Interviewer: What surface does this nanobody cover on its target, the bacterial UPF0235 protein Lepil_0373?

The target sequence is: MRRYSVHVKPKSSKQGVHVLEDGTLEVRVHSPPEDGKANAELIETLARHLGVKRRHVSIVSGETARHKIIEVSDV

The starting nanobody is: QVQLVESGGGLVQAGGSLRLSCTASGRTDSIDQLAWFRQAPGKEREFLATVLVINDKTYYMDSVKGRFTISRDKGKNTVYLQMDSLKPEDTAVYYCTAIDYSSGKHHYWGQGTQVTVSS

Here is the predicted structure of the unmutated complex.
Amino acid sequence: MRRYSVHVKPKSSKQGVHVLEDGTLEVRVHSPPEDGKANAELIETLARHLGVKRRHVSIVSGETARHKIIEVSDV
Amino acid sequence: QVQLVESGGGLVQAGGSLRLSCTASGRTDSIDQLAWFRQAPGKEREFLATVLVINDKTYYMDSVKGRFTISRDKGKNTVYLQMDSLKPEDTAVYYCTAIDYSSGKHHYWGQGTQVTVSS
Repeated sequence: MRRYSVHVKPKSSKQGVHVLEDGTLEVRVHSPPEDGKANAELIETLARHLGVKRRHVSIVSGETARHKIIEVSDV
Repeated sequence: QVQLVESGGGLVQAGGSLRLSCTASGRTDSIDQLAWFRQAPGKEREFLATVLVINDKTYYMDSVKGRFTISRDKGKNTVYLQMDSLKPEDTAVYYCTAIDYSSGKHHYWGQGTQVTVSS
């Protein structure tokens, strides 16, 4: 089980995963921040990027914030 | 606690290469991410590259992309920084870091290794 700090950038024209100047991952998503849409897209984007199933990716801190802690299970 | 020891620094001519190593010891099973930073004289500490422990995915800042390569040896708790096409502006103290997110964002730092690139 691993955790990662991510910064979510909603309403982006391109979806992707990048790195910030402090080593934090930046995840760009198309969805707006409201109604859990950005969170759902974040999980899908990270799962694809990390090569794990979506069910193994969860938000464990900062669900309503731009800075989040993501937990990844990789059995 | 996690301890980090860097090695492989030294003096090299411009255009040359060096390979830095960083060996982690202690509670290494809690480490989620490994990274390299550097600090040149009179400058702020600069993030360079990182590797995620879960899948060995790597990310680079644009300033070093294409010249530096981060990699990891899972069996030896060691992270490497291969530095190619070195320039005098790469002269700095290079630091290995380990990041544990499970108990808050906690960075462990090595003492650093000096890299000097002569023109």

Designer: It covers the target strand from R2 to S5, the strands and loop from V17 to L25, a helix end at H49 and L50, and the tail around V72. Numbering is sequential along each chain, with no antibody scheme. All structures and outcomes here are computed, and none has been checked by experiment.

Interviewer: What does L52->F do in the binder's CDR2?

Designer: That candidate is predicted to bind far more weakly than the start. Leucine rests against target Y4, whereas phenylalanine leaves no reliable bound structure. Both are hydrophobic, so the ring may simply be the wrong size or shape.

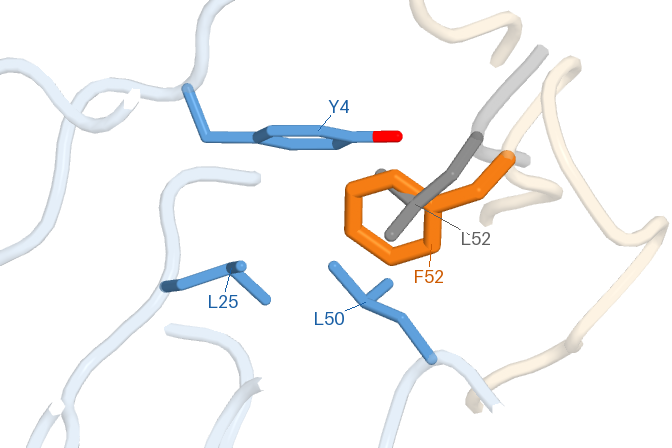
Binder change L52->F beside target Y4, L25 and L50, with the old side chain gray, the new one orange and target residues blue. Throughout, dashed lines are the polar contacts of just the one model drawn; the text goes by what most predictions agree on, which may be fewer bonds.

Interviewer: And Y59->D, also in CDR2?

Designer: The calculation strongly disfavors it. Tyrosine lies across target V17, V19, L25 and H49 and hydrogen bonds to that histidine. With aspartate, the binder's placement becomes uncertain. A short, charged group is probably a poor cover for this largely nonpolar patch.

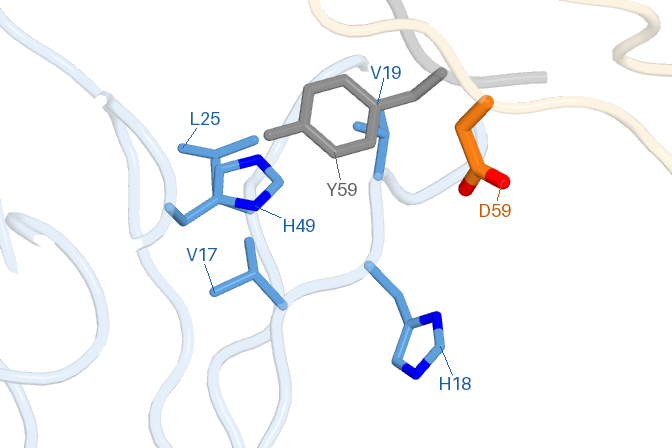
Binder change Y59->D with target V17, V19, L25 and H49.

Interviewer: How about T50->Y in the same loop?

Designer: It is predicted to diminish binding sharply. Threonine only grazes target V19 and G23, and the tyrosine version has no dependable pose. Light contact need not mean there is room for a large ring.

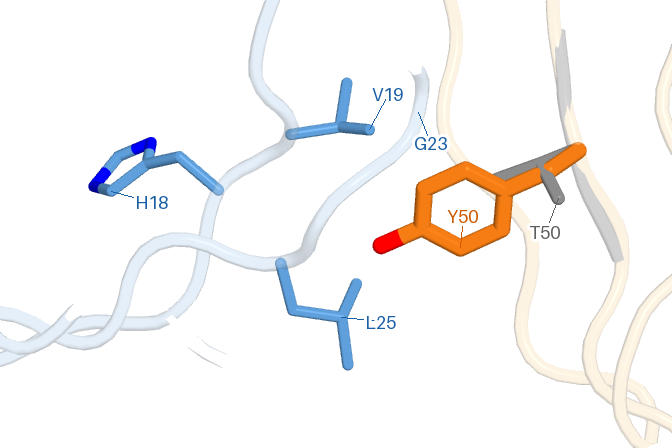
Binder change T50->Y, overlaid on the earlier pose, near target V19, G23 and L25.

Interviewer: What happens with D32->W in CDR1?

Designer: This candidate is predicted to bind more weakly. Aspartate hydrogen bonds to the backbone of target R3, touches target Y4 and bonds to it through its own backbone. Tryptophan contacts target Y4 and L25 but gives up those bonds. Binder L52 also loses its contact with target Y4, and binder I54 its backbone bond there. The extra nonpolar surface apparently cannot repay that disruption.

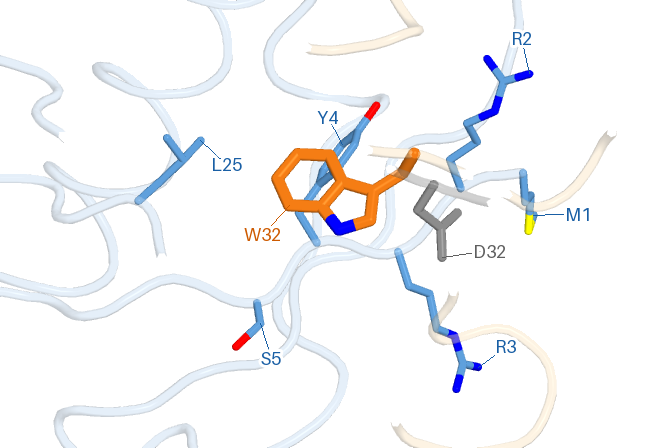
Binder change D32->W alongside target R2, R3, Y4 and L25.

Interviewer: Suppose D32->E and Q33->E in CDR1 come together with Y59->F.

Designer: The combination is computed to be highly unfavorable, with no trustworthy complex to inspect. It lengthens the side chain that bonds to target R3, puts a charge in place of the glutamine that bonds to the backbone of target G23, and removes the hydroxyl able to bond to target H49. Any of these could contribute.

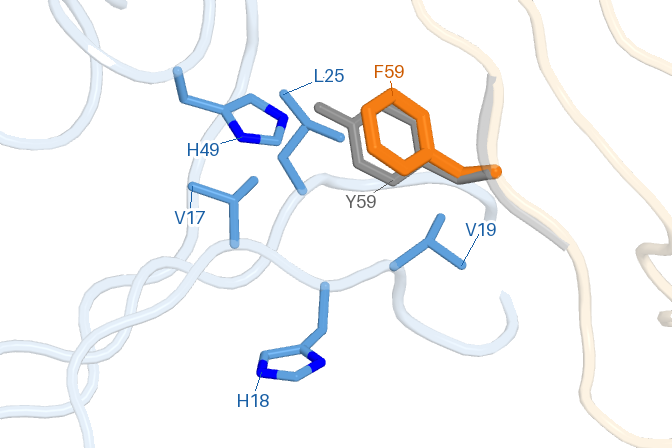
Binder change Y59->F, overlaid on the earlier pose, with target V17, V19, L25 and H49.

Interviewer: What about S30->R in CDR1, with K57->R and Y59->A in CDR2?

Designer: Predicted binding is much weaker. Originally the serine brushes target R2, the lysine leans on target H49, and the tyrosine covers the patch around target V19. The new contacts cannot be assigned reliably. Losing the ring is a plausible cause, as with Y59->D, but this candidate does not isolate it.

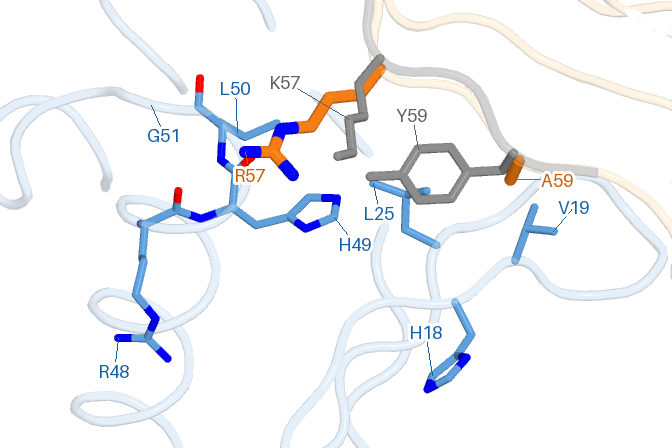
Binder changes Y59->A and K57->R, overlaid on the earlier pose, near target V19, L25, H49 and L50.

Interviewer: How does I31->E in CDR1 fare?

Designer: It is predicted to bind more tightly than the start and becomes the best design so far. Both residues hydrogen bond to target R2 through their backbone, so the contacts do not explain the gain. Attraction between glutamate and that arginine is conceivable, but no salt bridge appears.

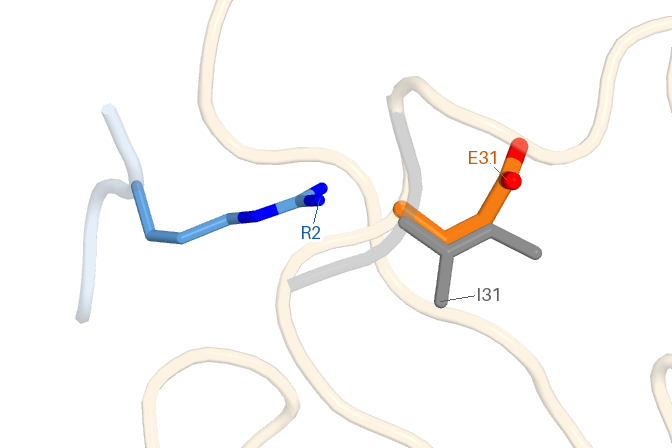
Binder change I31->E next to target R2.

Interviewer: From there, what follows from E31->N and L52->S, plus Y101->N in CDR3?

Designer: The set is heavily disfavored by the calculation, and no convincing pose emerges. Beforehand, binder E31 bonds to target R2, binder L52 touches target Y4 and L25, and binder Y101 lies along target R3, Y4 and S5. Small polar replacements may sacrifice packing around target Y4, though their effects cannot be separated.

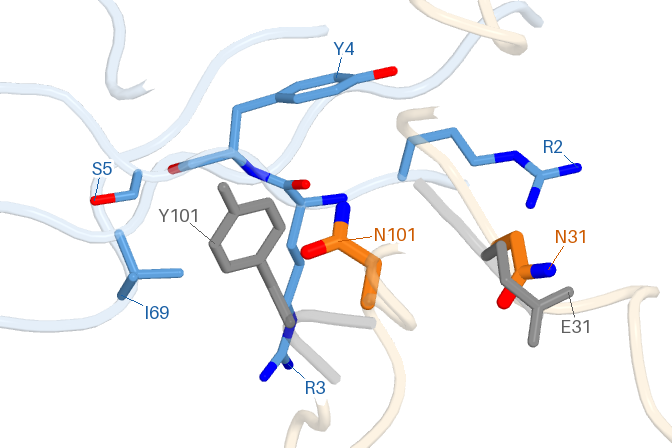
Binder changes Y101->N and E31->N, overlaid on the earlier pose, with target R2, R3, Y4 and S5.

Interviewer: And L52->E alone?

Designer: It is predicted to diminish binding greatly. Leucine's contacts with target Y4 and L25 give way to an unresolved placement. Burying a carboxylate against those side chains would probably cost it its water without offering a compensating charge.

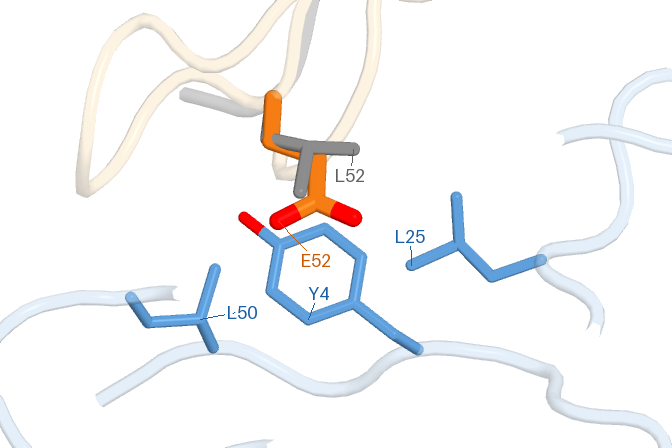
Binder change L52->E, overlaid on the earlier pose, beside target Y4, L25 and L50.

Interviewer: What does N55->K do in CDR2?

Designer: It is predicted to boost binding and is carried forward with E31. Asparagine's hydrogen bond to the backbone of target L50 disappears, and lysine only skims target L50, G51, V52 and D74. However, binder I54 gains packing against target V72 and S73, and binder K57 against target L50. The benefit may come from the loop settling more closely, perhaps helped by a positive charge near target D74.

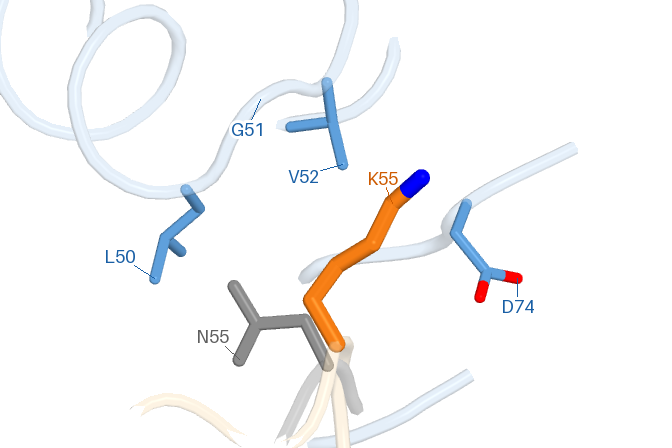
Binder change N55->K among target L50, G51, V52 and D74.

Interviewer: What about H106->K in CDR3?

Designer: Computed binding is essentially unchanged, so histidine stays. Neither residue makes a lasting contact with the target, which probably explains the indifference.

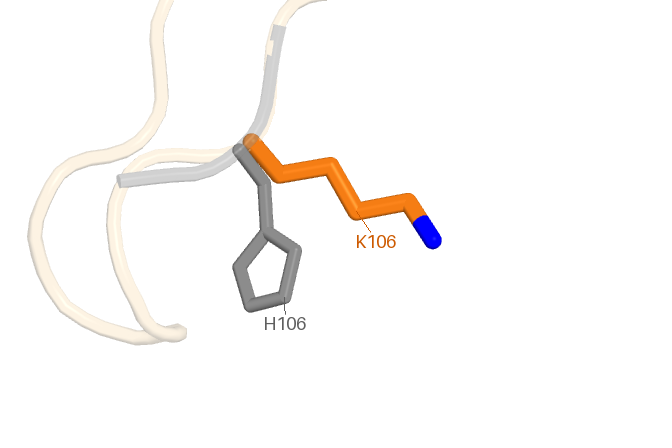
Binder change H106->K, with no target residue near enough to draw.

Interviewer: How does L52->P compare with the best design so far?

Designer: It is computed to be very unfavorable. Leucine touches target Y4, while the proline candidate cannot be placed with confidence. Proline has less reach, restricts the backbone and lacks an amide hydrogen, so both packing and loop shape could suffer.

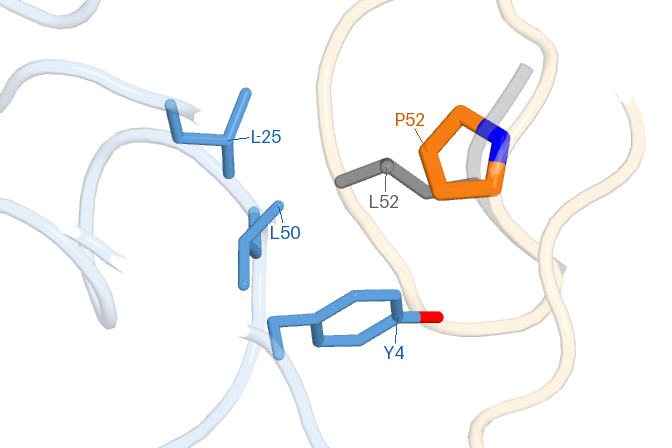
Binder change L52->P, overlaid on the earlier pose, near target Y4, L25 and L50.

Interviewer: And E31->V?

Designer: The calculation has no clear preference, and glutamate is retained. Valine keeps the same backbone bond to target R2. Since a neutral residue does about as well, charge is a doubtful explanation for glutamate's earlier advantage over isoleucine.

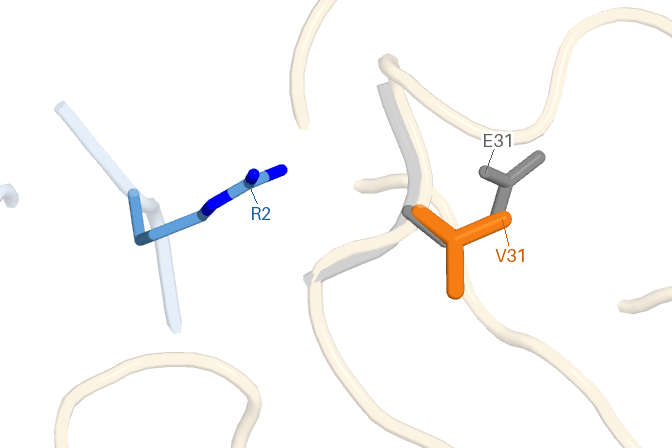
Binder change E31->V next to target R2.

Interviewer: What happens with L52->A?

Designer: This candidate is predicted to bind far more weakly, and its pose is unreliable. A methyl group probably cannot reach target Y4 as leucine does. With phenylalanine, glutamate and proline also disfavored, the site seems to need both leucine's shape and its nonpolar character.

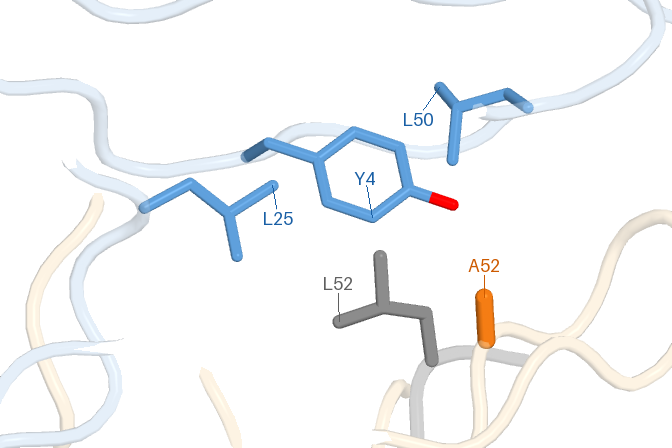
Binder change L52->A with target Y4, L25 and L50.

Interviewer: What about I99->M, Y101->F and H107->Y together in CDR3?

Designer: They are favored by the calculation, and all three join the best design so far. Binder positions 99 and 107 previously have no steady contact. Now methionine meets target G23, and the new tyrosine hydrogen bonds to the backbone of target D22. Phenylalanine keeps the contacts with target R3, Y4 and S5 and adds T24. Broader coverage may explain the gain, but no single change can claim it.

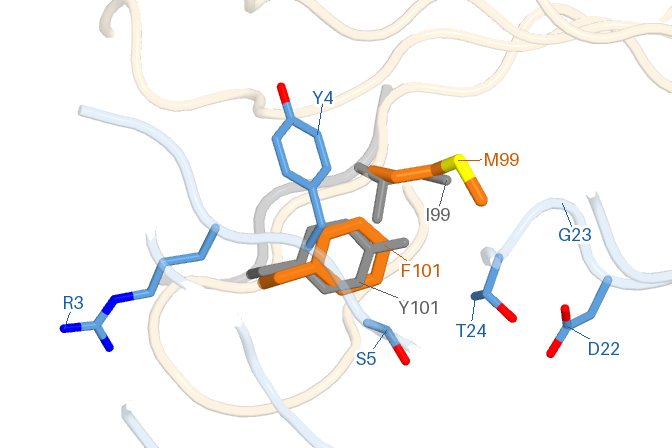
Binder changes Y101->F and I99->M with target R3, Y4, S5, G23 and T24.

Interviewer: How does I54->E in CDR2 turn out?

Designer: It is predicted to diminish binding severely. Isoleucine nestles among target R2, Y4, V72, S73 and D74, with a backbone bond to Y4. Glutamate yields no credible arrangement. Although target R2 is positive, the change probably sacrifices nonpolar packing and brings a like charge toward target D74.

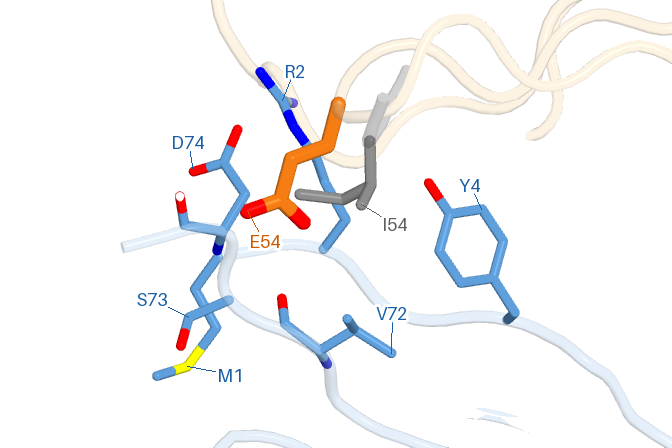
Binder change I54->E, overlaid on the earlier pose, among target R2, Y4, V72, S73 and D74.

Interviewer: And F101->L in CDR3?

Designer: The calculation strongly disfavors it. Leucine still touches target R3 and Y4 but loses S5 and T24. Binder D29 and E31 lose their backbone bonds to target R2, and binder D32 its packing against target R3. In return, D32 forms a salt bridge with target R2, binder I54 reaches target L50, and binder M99 reaches target S5. These gains apparently fall short, suggesting that the flat ring helps keep the binder aligned on the strand.

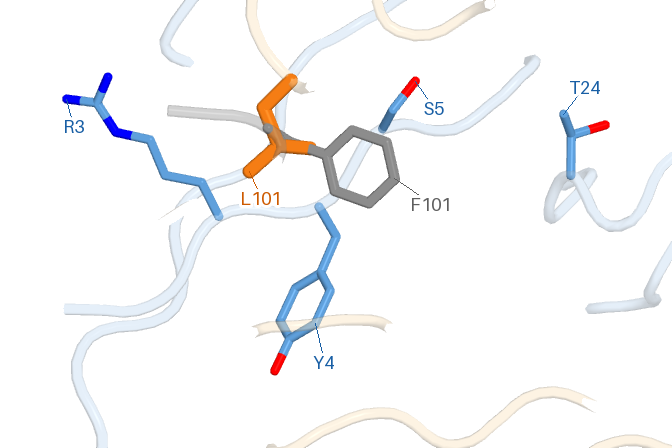
Binder change F101->L beside target R3, Y4, S5 and T24.

Interviewer: Which design comes out best overall?

Designer: The one carrying I31->E, N55->K, I99->M, Y101->F and H107->Y. It is predicted to bind far more tightly than the start, with a confidently modelled interface.

Its sequence is: QVQLVESGGGLVQAGGSLRLSCTASGRTDSEDQLAWFRQAPGKEREFLATVLVIKDKTYYMDSVKGRFTISRDKGKNTVYLQMDSLKPEDTAVYYCTAMDFSSGKHYYWGQGTQVTVSS

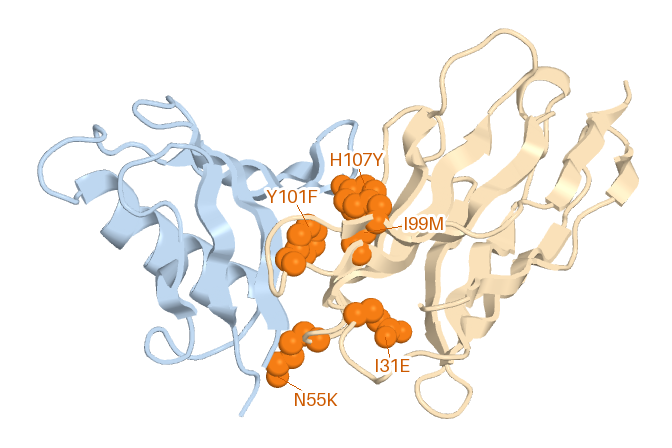
The whole final complex, with the target pale blue, the binder pale orange and side chains that differ from the start as orange spheres.

Interviewer: So what does this target want from a binder?

Designer: The predictions favor hydrogen bonds along target R2 to Y4, many involving backbone, with closely fitted packing around them. On the binder, that means aspartate at 32, leucine at 52, a nonpolar residue such as isoleucine at 54, and an aromatic ring at 101. Tyrosine at 59 suits the patch formed by target V17, V19, L25 and H49.

Around that core, they favor binder K55 near the target's helix end, and binder M99, F101 and Y107 as a set along target D22 to T24. In the final model, binder Q33 and F47 also engage that loop, and binder K105 forms a salt bridge with target D22. Binder position 31 accepts glutamate or valine, and 106 histidine or lysine. The predictions argue against large rings at binder positions 32, 50 and 52, acidic residues at 52, 54 and 59, alanine or proline at 52, and trading the ring at 101 for leucine.